Biochemist: The target is a hemerythrin family protein from a Rhodocyclaceae bacterium: MNPADHPSSDSAVTRPSTGPTRRETAVEIDEEHRIQARLIRALAALLGEHGDTAELLVALVQYSRQHFDGEERAMARYAYPGAAQHCAEHRRLCCELDHLLALDRSSDAFAASVTRLVSALRSHVDHTDARLLGFLRGVAGGAPLQTVID

The starting design is a 93-residue minibinder: SERERLRRRVERAIRIFEQLDRVFQRHFGDDDGDDPRFVLEFFFPMIWEEVARHSPGEDLEEIRDQLYDFLEDILLSSDSVEEFKRKLLDAMQ

Folding the sequences together gives this model.
């Protein structure tokens, strides 16, 4: 066996010589949204039954930060025109996540902040991330995806 | 030890995954909790955070790919999420 014998799994139309394509990046972001959505829904449900939210909250915060970092790397890699506004929204959301970690989890302020955060994160995915995903899939953006040849 | 820290991180990830699954079962019924893509994408970032914290420098992309492939291999060799969890813990000993 020689070390050059490996299967090709490249499904991208256009691709840099290393790393995932824009379409593969979009698929990864979509999957991350599924994880985040599941964490958000579970946190809200647990709060509504007055369960212990400590571990799910930490998981949501950690996962959201990694997800935002991944999106920011993608935006930089592909020169996404909307990056500045998108990153500013991430900073606001991170501030909300940090604030929530500092609140007394039994307080009315905590419950209200969870409700606002759930809504804010859902809106971010549905609108701001949807624009990024459209760009990565080649619907809009600066550089044409279909013609990046040579 | 680094191995012990990784094991504690895996145990925490398992605990959170199980809490998530119970909450979902109780409130939403059927979901994608057993979907291999969901399992992989849940556990990878939890473990990666610990690995990256203790692996400075220019090898992070390679280490990240190696960790992902390692988790994927365990997942593909497992017939259930429970077997995946067990194999993952065993790998941390």
């Amino acid at each position: 066996m020689n070390p050059a014998d490996h299967p090709s799994s490249d499904s991208a139309v256009t691709r840099p010589s290393t790393g995932p394509t824009r379409r593969e990046t979009a698929v990864e972001i979509d999957e991350e949204h599924r994880i985040q959505a599941r964490l958000i829904r579970a946190l809200a449900a647990l709060l509504g039954e007055h369960g212990d939210t400590a571990e799910l909250l930490v998981a949501l915060v950690q996962y959201s930060r990694q997800h935002f970092d991944g999106e920011e790397r993608a935006m930089a890699r592909y020169a996404y025109p909307g990056a500045a506004q998108h990153c500013a929204e991430h900073r606001r959301l991170c501030c909300e996540l940090d604030h929530l970690l500092a609140l007394d989890r039994s307080s009315d302020a905590f419950a209200a902040s969870v409700t606002r955060l759930v809504s804010a994160l859902r809106s971010h995915v549905d609108h701001t991330d949807a624009r990024l995903l459209g760009f990565l899939r080649g619907v809009a953006g600066g550089a044409p995806l279909q013609t990046v040849i040579d | 030890s680094e191995r012990e820290r990784l094991r504690r991180r895996v145990e925490r990830a398992i605990r959170i995954f199980e809490q998530l699954d119970r909450v979902f079962q109780r409130h939403f019924g059927d979901d994608d909790g057993d979907d291999p893509r969901f399992v992989l994408e849940f556990f990878f970032p939890m473990i990666w955070e610990e690995v990256a914290r203790h692996s400075p420098g220019e090898d992070l992309e390679e280490i990240r790919d190696q960790l992902y492939d390692f988790l994927e291999d365990i997942l593909l060799s497992s017939d259930s999420v429970e077997e995946f969890k067990r194999k993952l813990l065993d790998a941390m000993q």

How does it sit?

Structural biologist: Binder helix 1 lies along target R38, A42, E55 and A59, while helix 2 meets target I35, Y63 and Q66. All structures and binding effects here are computed, not measured.

Biochemist: Binder R9, in helix 1, hydrogen-bonds to target Q62. Does R9L raise, lower or preserve binding?

Structural biologist: It is predicted to preserve it, so the start remains the incumbent, our best so far. Leucine finds no lasting contact, and binder R12 loses its salt bridge to target E55. Both links seem dispensable.

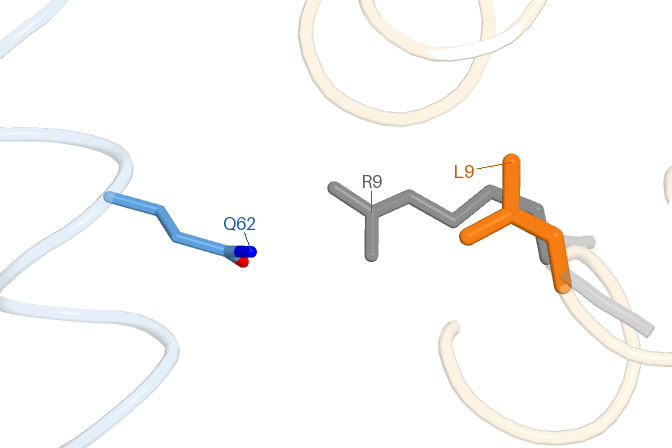
R9L beside target Q62, with the old side chain gray, the new one orange and target residues blue. Each close-up shows one of several predicted models, with close polar atoms joined by dashes; the text follows the consensus of the predictions, so the two can differ.

Biochemist: Further along, binder H27 rests on target A45 and hydrogen-bonds to target E49. Would H27R be a stronger or weaker candidate?

Structural biologist: Weaker, by prediction. Arginine pairs with target E49, but the pose shifts: binder Q19 meets target L46, and binder H27's and F28's contacts with target A45 disappear. The compact ring probably fits better.

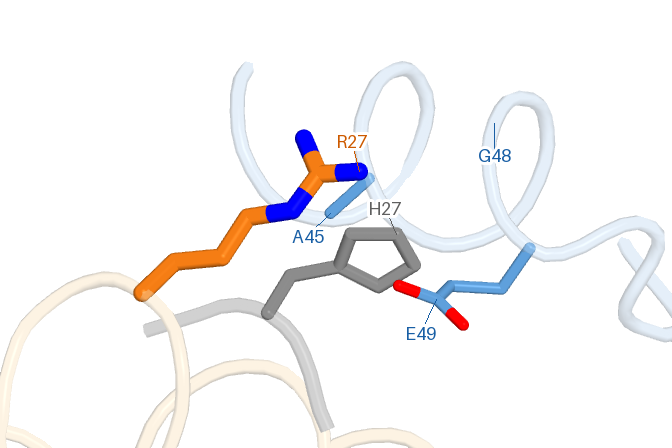
H27R with target A45, G48 and E49.

Biochemist: Binder F42, in helix 2, grazes target I35 and L39. Does F42W retain less affinity than the incumbent?

Structural biologist: No, predicted affinity is about the same. Tryptophan settles against both residues, while binder R12 loses its bridge to target E55. The extra bulk brings no apparent net benefit.

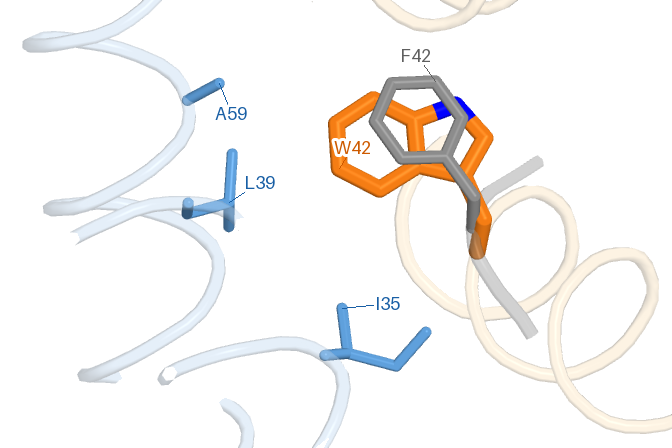
F42W with target I35, L39 and A59.

Biochemist: Binder F24, in helix 1, lies against target R38, R41 and A42. Should I prioritize F24M?

Structural biologist: Yes, predicted binding rises, making this the incumbent. Methionine keeps those contacts. Binder L20 now reaches target L56 and binder D21 pairs with target R38, though binder E41 approaches the like-charged target E32. A flexible hydrophobic chain may let its neighbours settle better than a rigid ring does.

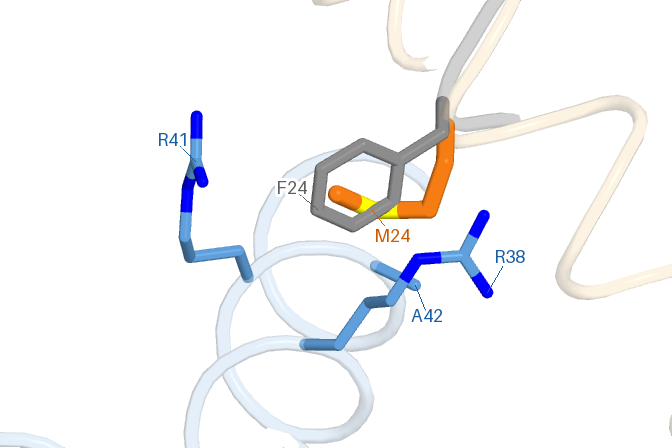
F24M with target R38, R41 and A42.

Biochemist: Binder loop residue D32 brushes target R38. Binder P45, in helix 2, touches target Y63 and Q66, with a backbone hydrogen bond to the latter. What do D32E and P45K together do to binding?

Structural biologist: They raise it in the model, and both join the incumbent. Binder E32 forms salt bridges with target R34 and R38. Binder K45 keeps proline's contacts, adds target H67 and pairs with target E32, while binder R9 releases target Q62. Longer chains reaching opposite charges may explain the gain, but neither substitution can be credited alone.

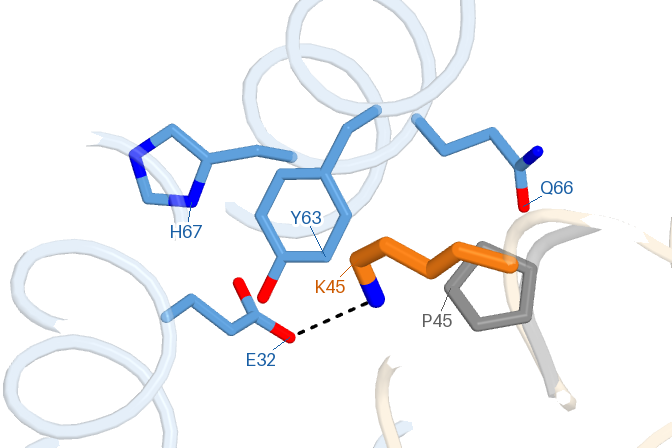
P45K with target E32, Y63, Q66 and H67, the old binder laid onto the new pose.

Biochemist: Binder E61, in helix 3, forms a salt bridge with target R73. Is the E61D variant stronger or weaker?

Structural biologist: Neither; it is predicted to be equivalent. The shorter aspartate loses that bridge, while binder D35 gains one with target R34, possibly compensating.

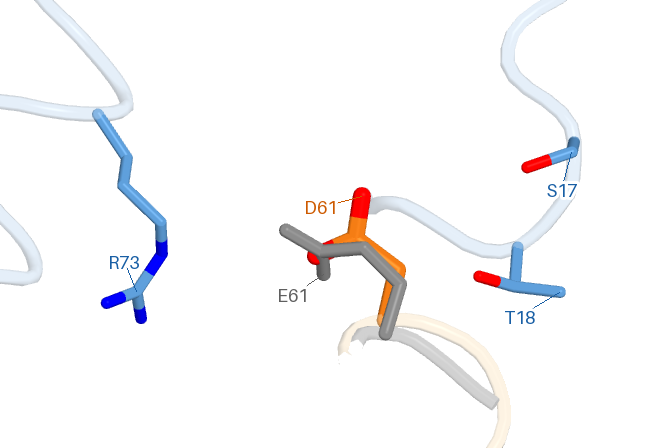
E61D with target S17, T18 and R73.

Biochemist: Binder R37, in helix 2, lies against target E31 and pairs with its charge. Does R37L retain less affinity?

Structural biologist: No, computed affinity holds. Leucine still touches target E31, suggesting the salt bridge adds little.

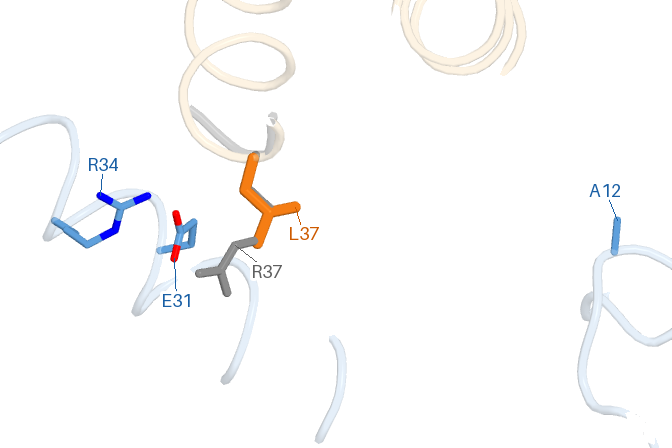
R37L with target A12, E31 and R34.

Biochemist: Binder R15, in helix 1, bridges to target E55. Does R15K deserve priority?

Structural biologist: Not particularly; expected binding is essentially unchanged. Lysine makes no stable contact, so this bridge also looks expendable.

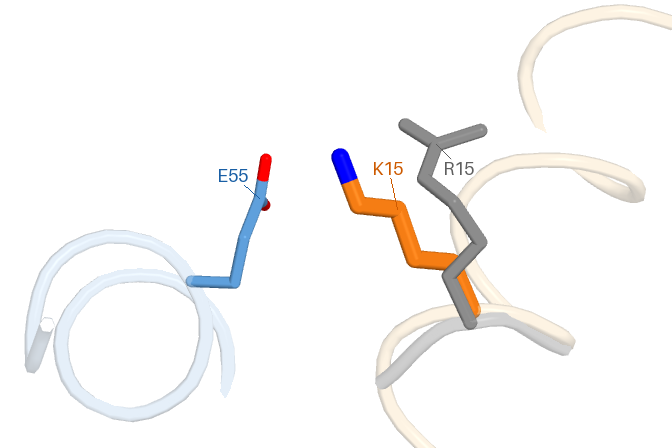
R15K with target E55.

Biochemist: Binder E32 pairs with target R34 and R38. Binder R64, in helix 3, pairs with target D69 and leans on target R73 despite their like charges. How does E32Y with R64K affect binding?

Structural biologist: It lowers predicted binding, so the incumbent stays. Tyrosine touches target R38 and lysine remains near target R73, but their salt bridges are gone, although binder R9 regains target Q62. Lost charge pairing at either position could be responsible.

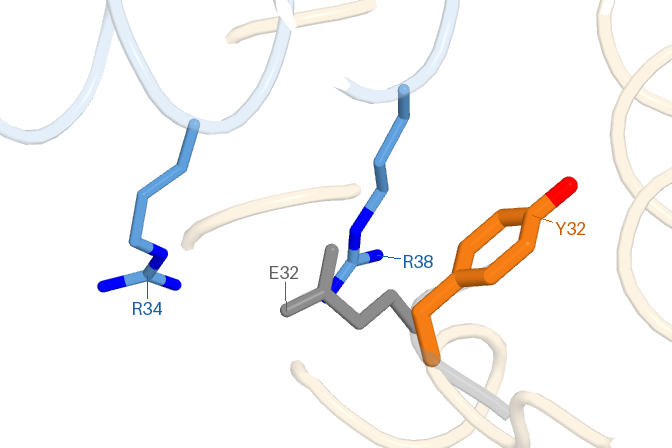
E32Y with target R34 and R38.

Biochemist: Binder F28, in helix 1, covers target R41 and A45. Would F28E be stronger or weaker?

Structural biologist: The prediction puts it about level. Glutamate leaves target A45 and pairs with target R41. Binder D35 gains a bridge to target R34 as binder E32 loses one to target R38, so the exchanges may cancel.

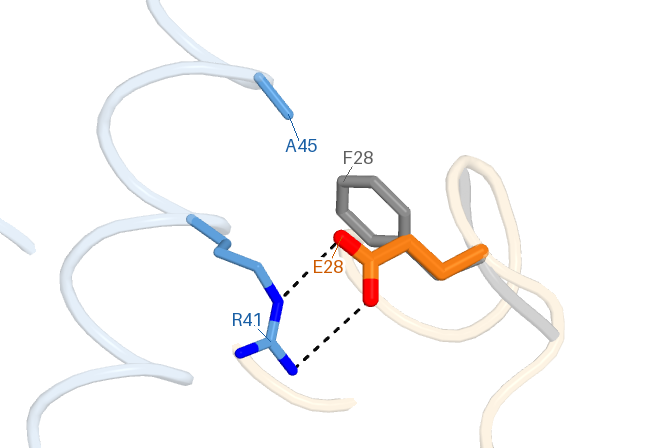
F28E with target R41 and A45.

Biochemist: Binder E41, in helix 2, touches target I35 and sits near target E32. Does E41S retain less affinity?

Structural biologist: No, it is predicted to hold more and becomes the incumbent. Serine hydrogen-bonds to target Y63, while binder E32 loses its hold on target R38. The likely benefit is the new bond, relief of repulsion between two acids, or both.

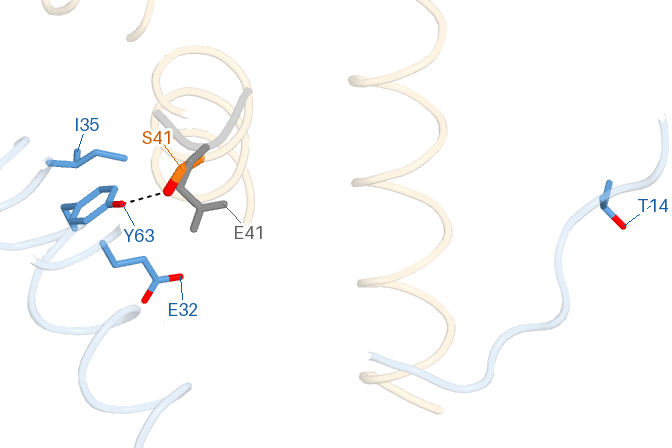
E41S with target T14, E32, I35 and Y63.

Biochemist: Binder R37 still pairs with target E31. Should I prioritize R37K?

Structural biologist: There is no particular reason; modelled binding is similar. Like leucine, lysine touches target E31 without a salt bridge, again suggesting that pairing is optional.

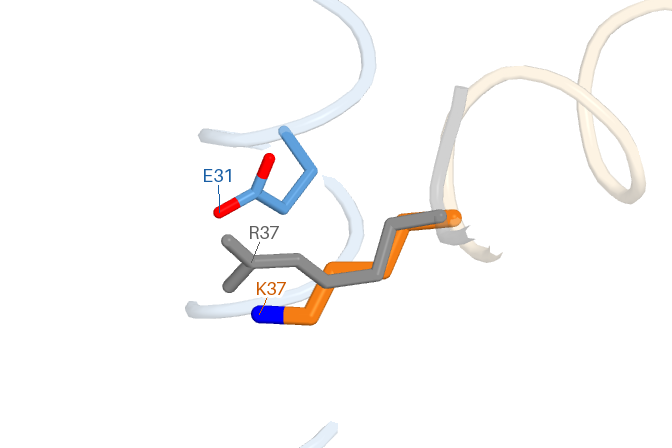
R37K with target E31.

Biochemist: Next door, binder F38 sits against target I35 and R38. Does F38Y raise, lower or preserve binding?

Structural biologist: It preserves predicted binding. Tyrosine keeps both contacts, though binder W48 leaves target Q66. The ring presumably does the work with or without a hydroxyl.

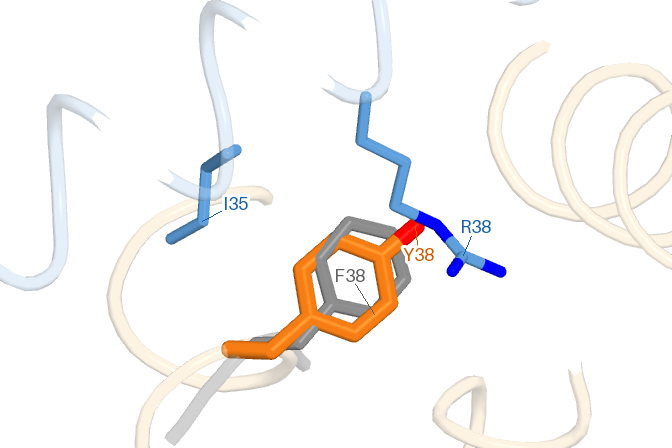
F38Y with target I35 and R38.

Biochemist: Binder E49, in helix 2, now only skims target Q62 and Q66. Is E49S a stronger or weaker candidate?

Structural biologist: Neither, according to the model. Serine is just as peripheral, which may explain the tolerance. Binder D35 pairs with target R34, and binder W48 again leaves target Q66.

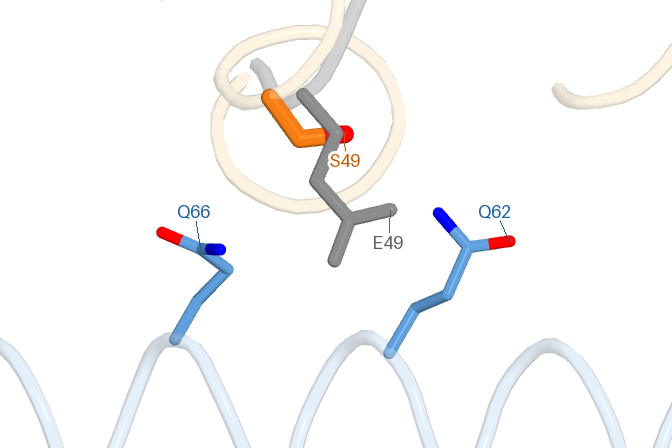
E49S with target Q62 and Q66.

Biochemist: Binder R64 still bridges to target D69 and touches target R73. Does R64V retain less affinity?

Structural biologist: Yes, predicted affinity falls. Valine has no persistent target contact. Binder D35 and W48 change contacts as they do harmlessly with E49S, which points to position 64 itself. Both lysine and valine lose the bridge to target D69, so arginine's reach probably matters.

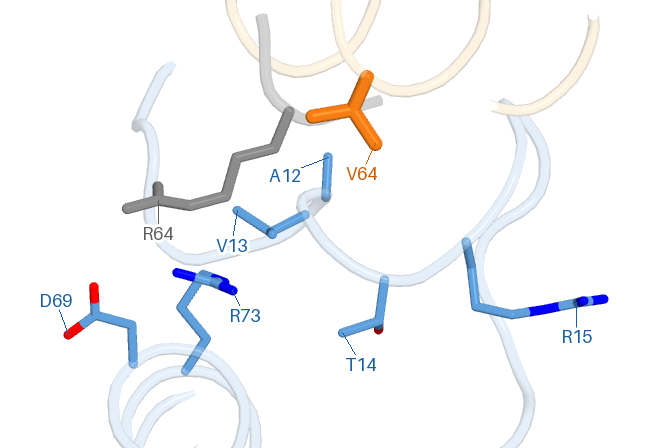
R64V with nearby target residues, including D69 and R73.

Biochemist: Binder W48, in helix 2, rests on target Q66. Is W48F worth prioritizing?

Structural biologist: Not especially; computed binding stays about the same. The smaller ring scarcely reaches target Q66, suggesting that contact contributes little.

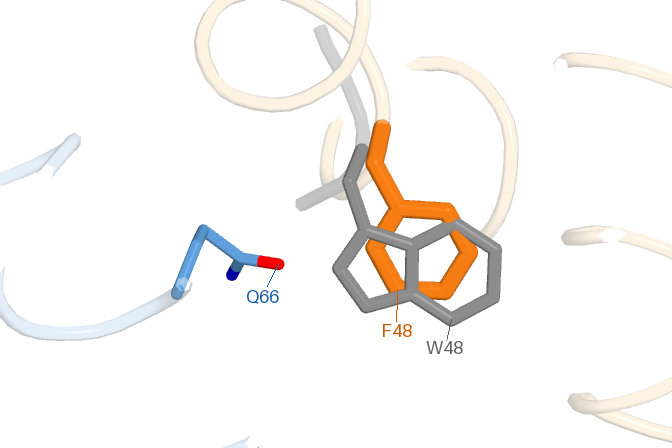
W48F with target Q66.

Biochemist: Which design comes out best overall?

Structural biologist: The incumbent carrying F24M, D32E, E41S and P45K. It is predicted to bind far better than the start, with a confidently modelled interface. Its sequence is: SERERLRRRVERAIRIFEQLDRVMQRHFGDDEGDDPRFVLSFFFKMIWEEVARHSPGEDLEEIRDQLYDFLEDILLSSDSVEEFKRKLLDAMQ

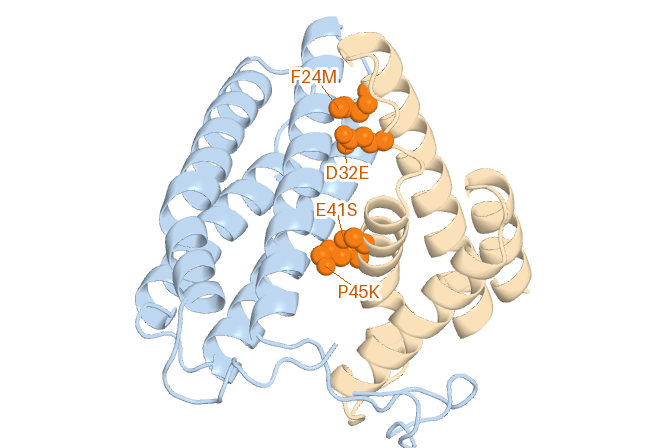
The final complex, with the target pale blue, the binder pale orange and side chains that differ from the start as orange spheres.

Biochemist: What does this target want from a binder?

Structural biologist: The predictions favor a nonpolar centre edged by complementary polar groups. Binder I16, L20, V23, M24, F38 and M46 cover the surface around target I35, L39, A42, L56 and A59, though only positions 24 and 38 among them are varied here. On the binder, flexible methionine is favored at 24, histidine at 27, a small hydrogen-bonding residue at 41, and arginine at 64 to reach target D69. Binder K45, facing target E32, is favored in combination with glutamate at binder position 32.

The predictions argue against an acid at binder position 41, arginine at 27 or a shorter chain at 64. They are largely indifferent to the salt bridges from binder positions 15, 37 and 61, so a charge pair's location seems to count for more than its mere presence.